# Designing a minibinder for a plant methyltransferase domain protein

A tryptophan on a helix, accompanied by two loop tyrosines and several acidic residues, marks the binding site on this target, a methyltransferase small domain-containing protein from Euphyllophyta.

Target sequence: MDIALDVVEGQPRATPLSLVTTLEEYRKPLLPSPRRKSADIRLVARHADVYEPCDDSFALVDALLADRANICELQPSVCLEVGCGSGYVVASLALMLSDRRNIRFIATDISKSAVETTRSTLAAHNLHADVLVADLVSGIESSIAGAVDVLVFNPPYVPTADDEVGVGGIASAWAGGDRGRVVIDRMLEVVDSILSSKGWFYLVTVTANNPGEICQIMRRKGFASRIVIQRSTEEESLHVLKFWRDGTNESSDPQSNGPLVSPSGRASFLQRSLSHRLSCLVSFKSV

Starting minibinder, 85 residues: DVSVEEAKKVKTLEEALAFLKKFEAQIKRFSVSEIKQIVKALLEQIQNPEFFKVAKKYGKSSTMKFAKALVHQLIKAAEKEIAKQ

This is the structural model for those sequences.
């Protein structure tokens, strides 16, 4: 399938860009094109109970776009977003990979309203993904075991009381329990079983989640890590973390898809993986 | 009718609770910066130690998830404080 030519995006209209002018005008395409690399915010469906794209959604898509060349080289067959919300992230992932073939996109959310909203967003972009109601990946573990090449999660990361986690309503998008970690830690327990031997995991965290400890937990599970994007504020930082199996090389060599290292016994380039893990740990101490 | 000016008119915990519930219902209309400005104005009017505790915990982040959590947790604090009266 041929992809249409690129559209030049985002040229601002003539002044005035006064108090009523919004970033929406800046983002409008000058010439319509099917070659968008991220979802059109105006085509993202809305629902009262569904988290809309904001700062963390944008940071996550920016991180995926920054890594797009590497993701294309990875040649993913299965991409999964957990916690798909309004569909902005999964739609953007499908758009940035639209010049590739035979990719299955899967999205899950615990909220039925989120699943329906994501389906509407995908339809508005002429995209398809399997969108399922699930607590994380419950009910599909065996279907996706060892199969996910790109896994993406923007979790409920706000520290709250534990009894606010997963109870539905407006808080379900942010309520992360003790240290904002209850849902994150549950996801960390399943990554090894669903991620493919070559697969990559992208996770949104904030400083309150102790991303250094998250990286250490993942290291003990056999994953190296790095920060793809960090957006710092006064006392809180937003991070997009990337994880890959220890002994596989995130900085690809010409044969990165051949020799993979995992608990399954495949050979790897362990020295480079260790260097990345140490870099991640050092990066979090100064916040 | 949710604004810094309206927040400055709030005098009691009961009025603060009513204001915060209206604010939460309209929360999607506001940026993080606008949410923080409105909350700051409300806290200056009410001067409640429990509101200050919530703002300390949730108010320093620039993320929308924390901003929404801030308003939600202030509602819970107001309900709790009113119940003590």
């Amino acid at each position: 399938m041929d992809i249409a030519l690129d559209v030049v995006e985002g040229q601002p209209r003539a002044t005035p860009l006064s108090l009523v002018t919004t970033l929406e005008e800046y983002r409008k395409p000058l010439l319509p094109s099917p070659r968008r690399k991220s979802a059109d915010i105006r085509l993202v469906a809305r629902h009262a109970d569904v988290y809309e794209p904001c700062d963390d959604s944008f940071a996550l898509v920016d991180a995926l776009l920054a890594d797009r060349a590497n993701i294309c080289e990875l040649q993913p067959s299965v991409c999964l977003e957990v916690g798909c919300g309004s569909g902005y992230v999964v739609a953007s992932l499908a758009l940035m990979l639209s010049d590739r073939r035979n990719i299955r996109f899967i999205a899950t959310d615990i909220s039925k309203s989120a699943v329906e909203t994501t389906r509407s967003t995908l339809a508005a972009h002429n995209l398809h993904a399997d969108v399922l109601v699930a607590d994380l990946v419950s009910g599909i573990e065996s279907s996706i075991a060892g199969a996910v090449d790109v896994l993406v999660f923007n979790p409920p990361y706000v520290p709250t009381a534990d009894d606010e986690v997963g109870v539905g309503g407006i808080a379900s998008a942010w309520a992360g329990g003790d240290r904002g970690r209850v849902v994150i830690d549950r996801m960390l327990e399943v990554v090894d079983s669903i991620l493919s031997s070559k697969g990559w995991f992208y996770l949104v965290t904030v400083t309150a989640n102790n991303p250094g400890e998250i990286c250490q937990i993942m290291r003990r599970k056999g994953f190296a890590s790095r920060i793809v994007i960090q957006r710092s504020t006064e006392e809180e930082s937003l991070h997009v973390l990337k994880f890959w199996r220890d002994g596989t090389n995130e900085s690809s060599d010409p044969q990165s898809n051949g020799p993979l290292v995992s608990p399954s016994g495949r050979a790897s380039f362990l020295q480079r993986s260790l260097s990345h893990r140490l870099s991640c740990l050092v990066s979090f101490k100064s916040v | 009718d949710v604004s810094v000016e309206e927040a400055k008119k709030v005098k009691t915990l009961e009025e603060a609770l009513a204001f915060l519930k209206k604010f939460e219902a309209q929360i999607k209309r506001f940026s993080v910066s606008e949410i923080k400005q409105i909350v700051k104005a409300l806290l200056e009017q009410i001067q409640n130690p429990e509101f200050f505790k919530v703002a300390k915990k949730y108010g320093k982040s620039s993320t929308m998830k924390f901003a929404k959590a801030l308003v939600h947790q202030l509602i819970k604090a107001a309900e709790k404080e009113i119940a003590k009266q």

Each trial makes one substitution in the reference, the best binder so far. Every structure, and every gain, loss or lack of change described here, is computed rather than measured.

## Trial 1: K68H

What happens when histidine replaces K68 in the binder's helix 5?

Result: Predicted affinity increases. Lysine rests against target W174; histidine keeps that contact and also packs against and hydrogen-bonds to target Y51. Engaging both aromatics may outweigh the hydrogen bonds that binder K28 loses to the target backbone. K68H enters the reference.

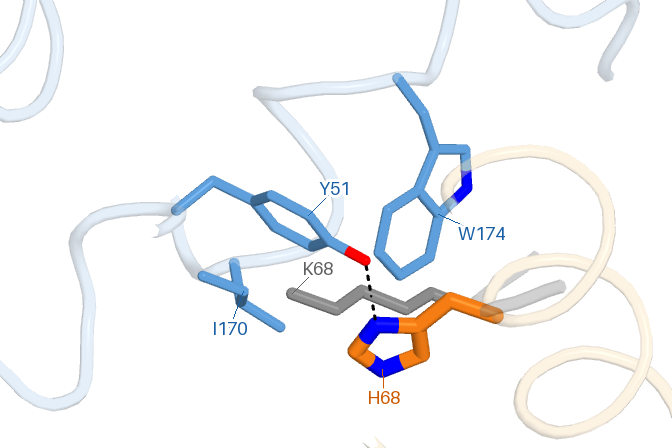
K68H beside target Y51, I170 and W174, with the old side chain gray, the new one orange and target residues blue. In every panel, a dashed line is a polar contact in that particular model; some don't hold up in repeat predictions, and the text doesn't count them.

## Trial 2: Y58H

How does histidine fare in place of Y58 in the binder's helix 4?

Result: The substitution is predicted to be tolerated. Tyrosine lies against target V158, whereas histidine only grazes target P159, suggesting that this packing contributes little. The reference keeps Y58.

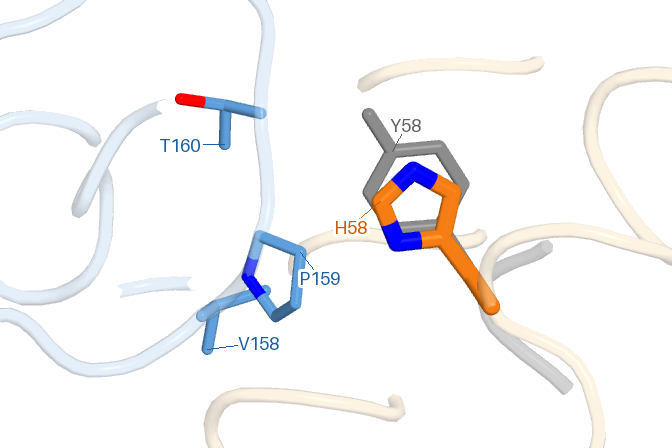
Y58H near target V158, P159 and T160.

## Trial 3: Y58F

What does phenylalanine do at the same position?

Result: Predicted affinity is essentially unchanged. The ring still meets target V158, so the tyrosine hydroxyl appears dispensable. Y58 stays.

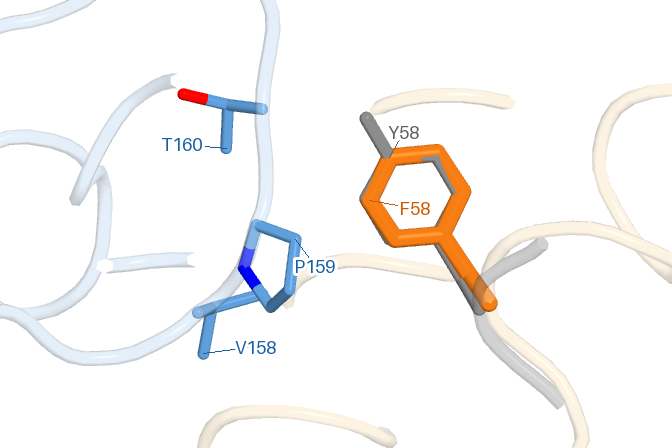
Y58F near target V158, P159 and T160.

## Trial 4: K28N

What follows from exchanging K28, in the binder's helix 2, for asparagine?

Result: The variant is predicted to bind more tightly. Both residues contact target E52, but asparagine also hydrogen-bonds to the backbone of target H47 and V50; its short amide probably suits this loop. Binder K65 gains hydrogen bonds to target N154 and the P155 backbone, while binder H68 loses its bond to target Y51. K28N is carried forward.

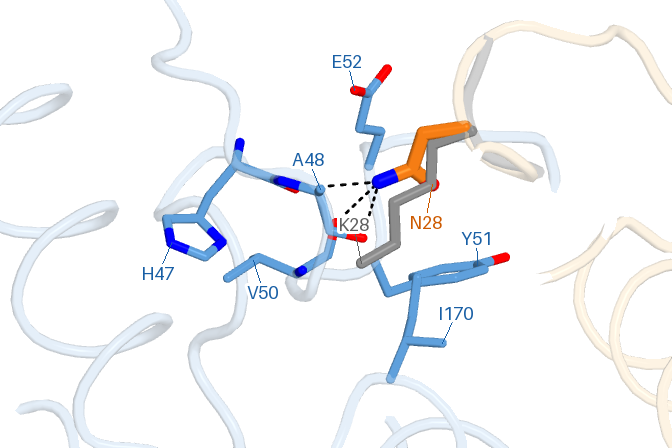
K28N near target H47, V50 and E52, with the old binder overlaid on the new pose.

## Trial 5: Q73K

How does lysine compare with Q73 in the binder's helix 5?

Result: Q73K is predicted to weaken binding. A hydrogen bond to target E164 becomes a salt bridge, but binder K76 loses its own bridge to that glutamate. The two lysines may compete for one partner. The reference keeps Q73.

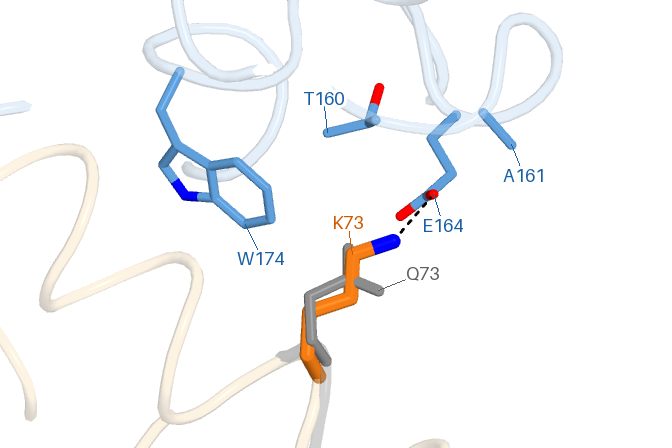
Q73K with target T160, E164 and W174.

## Trial 6: F66K

What if lysine replaces F66 in the same helix?

Result: Predicted affinity decreases sharply. Phenylalanine packs against target Y157, V158 and P159, while lysine reaches only V158. The binder shifts, and its N28 and Y58 lose their hydrogen bonds to the target backbone. A flexible, charged chain seems a poor match for this nonpolar patch. F66 stays.

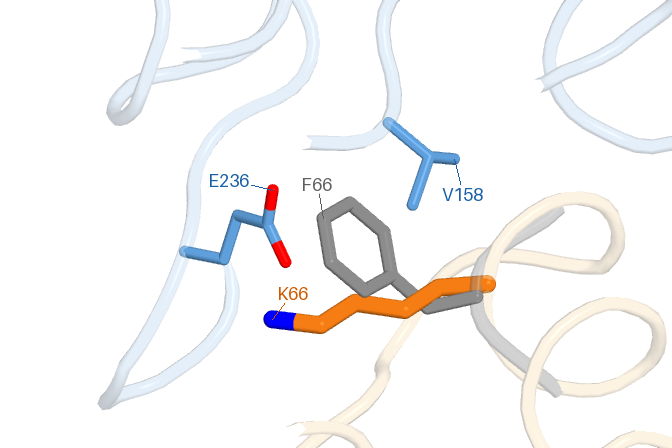
F66K near target V158 and E236, with the old binder overlaid on the new pose.

## Trial 7: F66L

How does leucine fare at binder position 66?

Result: It is predicted to bind much worse. Leucine contacts target V158 and V206 but gives up Y157 and P159, and binder N28 again loses its backbone partners. Hydrophobicity alone is apparently insufficient, and the reference is unchanged.

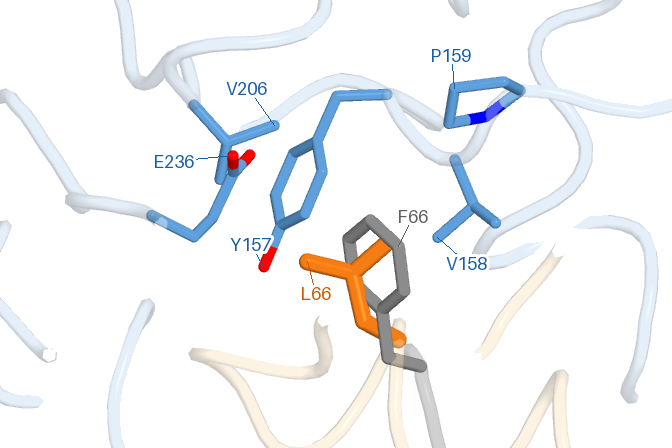
F66L among target Y157, V158, P159 and V206.

## Trial 8: A25G

What is the effect of glycine in place of A25 in the binder's helix 2?

Result: A25G is predicted to be neutral. Alanine only brushes target A48 and glycine makes no lasting contact, so there is probably little to lose, although the pose shifts. A25 remains.

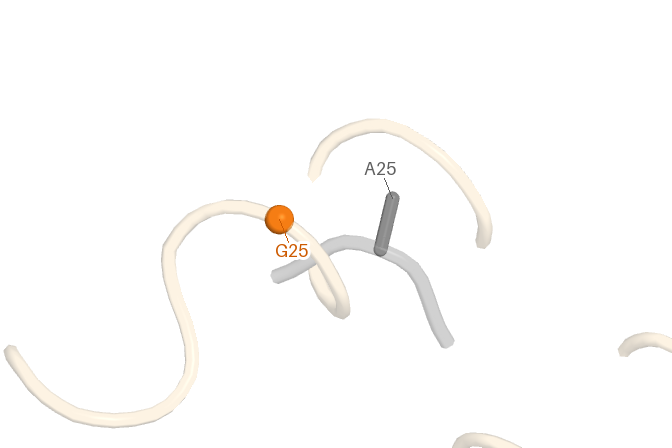
A25G, with no target residue close enough to draw.

## Trial 9: F66I

What happens with isoleucine in place of binder F66?

Result: The substitution is predicted to be severely damaging. Isoleucine retains target Y157 and V158 but misses P159, and binder N28 loses its hydrogen bonds despite new contacts elsewhere. All three replacements lose target P159, suggesting that a broad aromatic ring best spans this loop. F66 is kept.

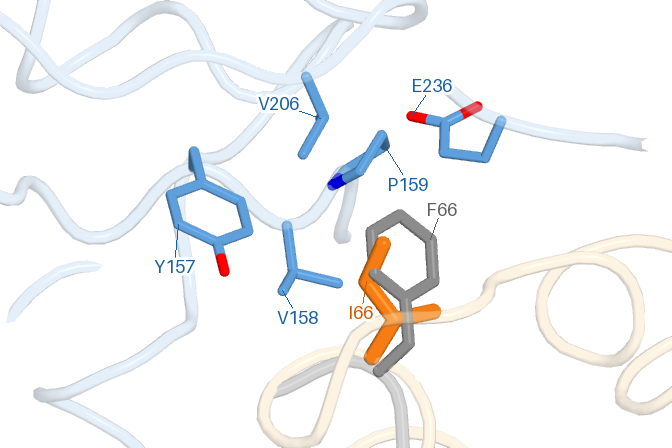
F66I among target Y157, V158, P159 and V206.

## Trial 10: I27A

What does changing I27 to alanine do in the binder's helix 2?

Result: The variant is predicted to bind more weakly. A glancing contact with target I170 disappears, and binder H68 no longer packs against target Y51. So slight a direct contact explains little; isoleucine may instead support the binder's own packing. I27 stays.

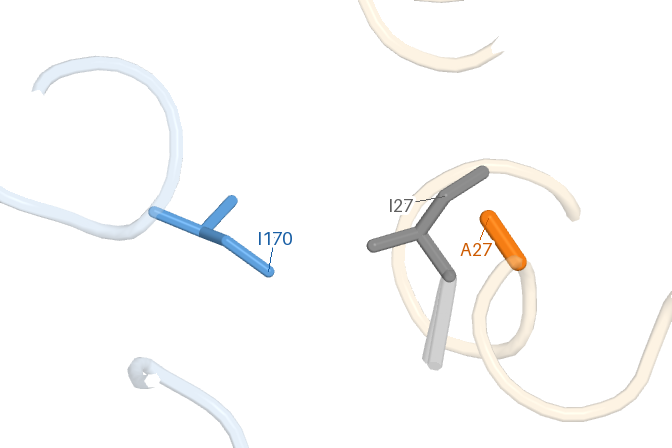
I27A near target I170.

## Trial 11: T63R

How does arginine compare with T63, in the binder loop before helix 5?

Result: T63R is predicted to strengthen binding. Threonine scarcely reaches target D55 and Y157. Arginine forms salt bridges with target D55 and E236, hydrogen-bonds to the R231 backbone and lies against L238. Its length and charge plausibly let it link the two acids, offsetting a lost hydrogen bond between binder M64 and target D55. T63R joins the reference.

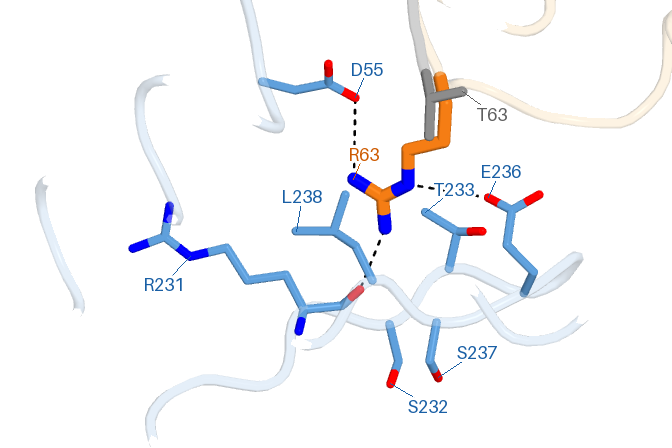
T63R with target D55, R231, E236 and L238.

## Trial 12: R63M

What if methionine takes the place of this arginine?

Result: The variant is predicted to bind far more weakly. Both salt bridges vanish, methionine finds no stable partner, and the pose shifts. Binder S61 also loses a hydrogen bond to target E236. Length without charge appears inadequate, so R63 stays.

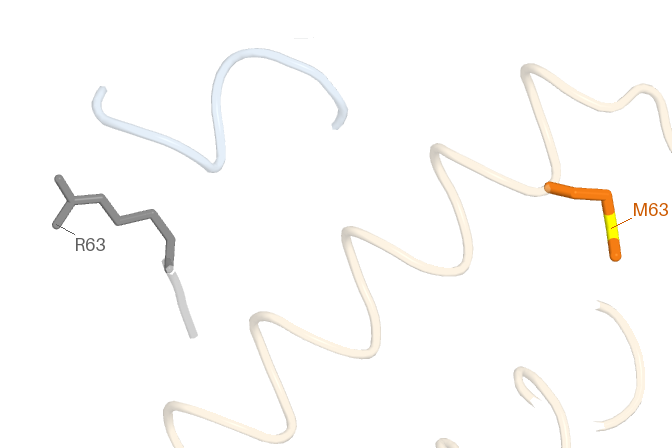
R63M, with the old binder overlaid on the new pose and no target residue near enough to draw.

## Trial 13: H72R

How does arginine fare in place of H72 in the binder's helix 5?

Result: Predicted affinity stays about level. Both side chains rest on target W174, perhaps because either flat group, imidazole or guanidinium, can lie against an indole ring. The reference keeps H72.

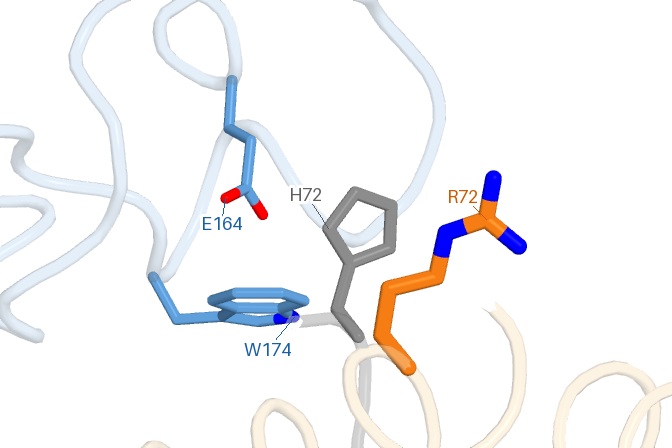
H72R beside target E164 and W174.

## Trial 14: K65N

What follows from replacing K65, in the same helix, with asparagine?

Result: Predicted affinity decreases. Lysine sits among target Y51, Y157 and W174, forming a salt bridge with D56 and hydrogen bonds to N154 and the backbone of P155 and A173. Asparagine keeps the aromatic contacts and hydrogen-bonds to target Y51, D56 and Y157, which probably compensates only partly for the lost charge and reach. K65 remains.

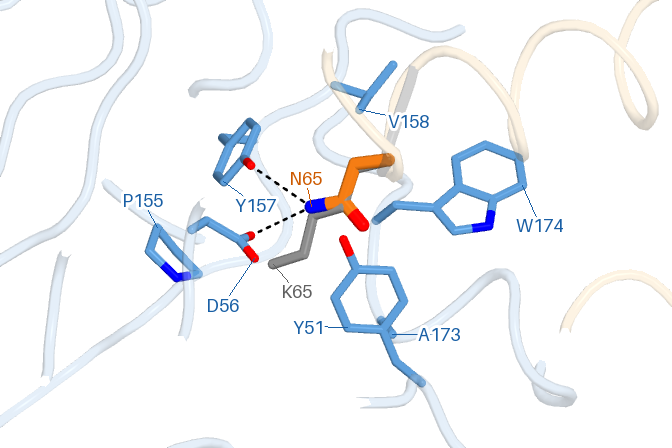
K65N among target Y51, D56, Y157 and W174.

## Trial 15: K65I

What does isoleucine do at binder position 65?

Result: It is predicted to weaken binding greatly. Isoleucine still touches the three target aromatics but makes none of lysine's polar bonds, and binder N28 loses its hydrogen bonds too. Offering target D56 no partner may explain why it fares worse than asparagine. The reference keeps K65.

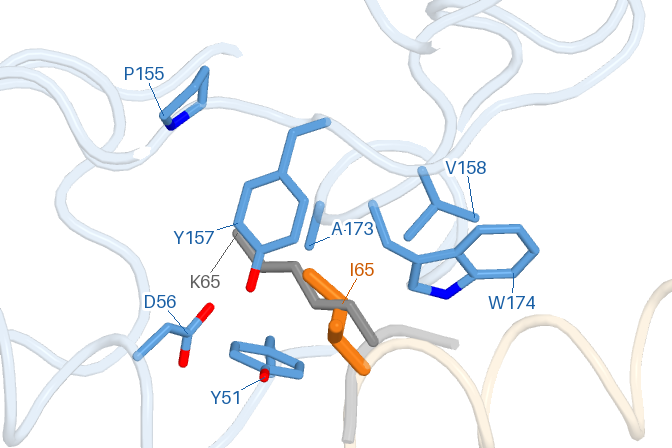
K65I among target Y51, D56, Y157 and W174.

## Trial 16: R63I

How does isoleucine compare with binder R63?

Result: R63I is predicted to be highly damaging. None of arginine's contacts persists, and the binder adopts a different pose. As with methionine, a nonpolar chain has no way to pair with target D55 and E236, the likely cause. R63 is retained.

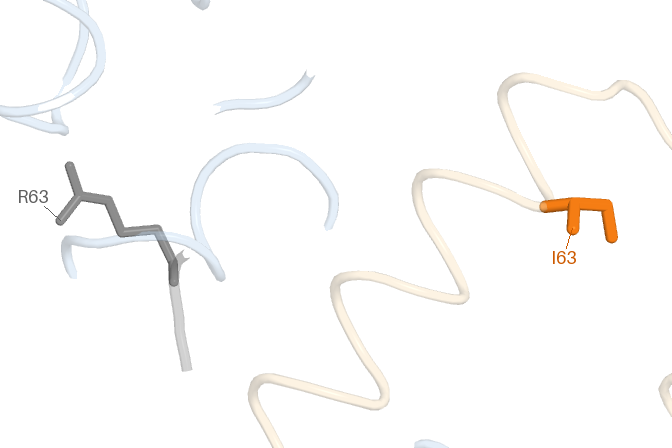
R63I, with the old binder overlaid on the new pose and no target residue near enough to draw.

## Trial 17: H72I

What happens when isoleucine replaces binder H72?

Result: The variant is predicted to bind much worse. Contact with target W174 survives, but the pose shifts, binder N28 loses its bond to target H47, and binder H68 leaves target Y51. A branched side chain may fit the tryptophan less well than flat-ended histidine or arginine. H72 stays.

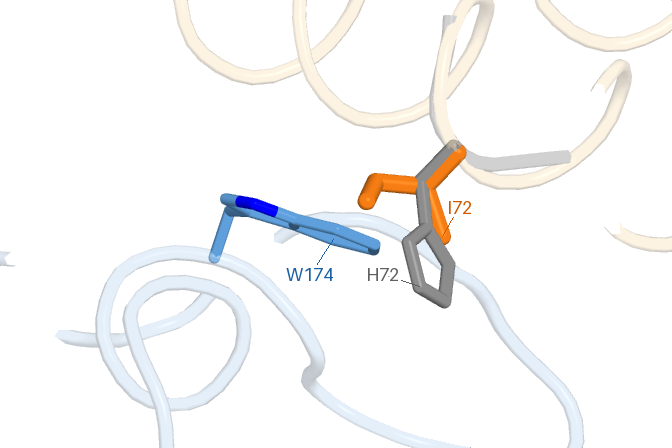
H72I beside target W174, with the old binder overlaid on the new pose.

## The final design: K28N/T63R/K68H

The best design carries these three substitutions. It is predicted to bind far better than the starting binder, and its interface is modelled with confidence.

Final sequence: DVSVEEAKKVKTLEEALAFLKKFEAQINRFSVSEIKQIVKALLEQIQNPEFFKVAKKYGKSSRMKFAHALVHQLIKAAEKEIAKQ

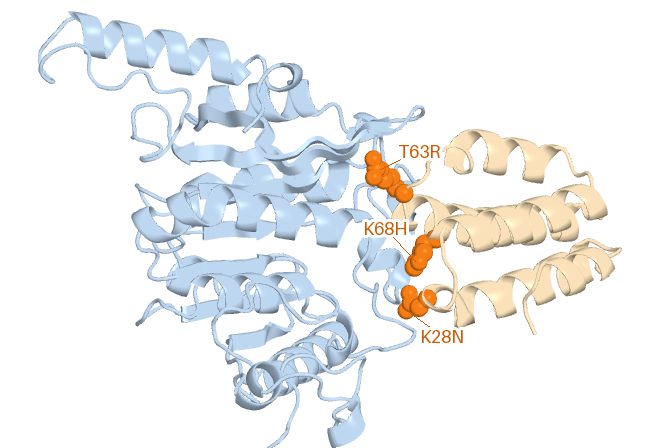
The final complex, with the target pale blue, the binder pale orange and the K28N/T63R/K68H side chains as orange spheres.

## What this target wants from a binder

The predictions favor an interface built on the binder's helix 5 and the preceding loop. They call for arginine at 63 to bridge target D55 and E236, lysine at 65 to reach past the aromatics to target D56, and phenylalanine at 66 to cover target Y157, V158 and P159.

Around this core, they favor histidine at 68 against target Y51 and W174, histidine or arginine at 72, and asparagine at 28 for the backbone of target H47 and V50. Binder I27 is worth keeping, as is the Q73 and K76 pair facing target E164. Binder positions 25 and 58 tolerate the substitutions tried.

The predictions argue against nonpolar residues at binder positions 63 and 65, nonaromatic ones at 66, isoleucine at 72 and lysine at 73. Merely touching the target is not enough in these models: shape and charge must also suit the patch each side chain faces.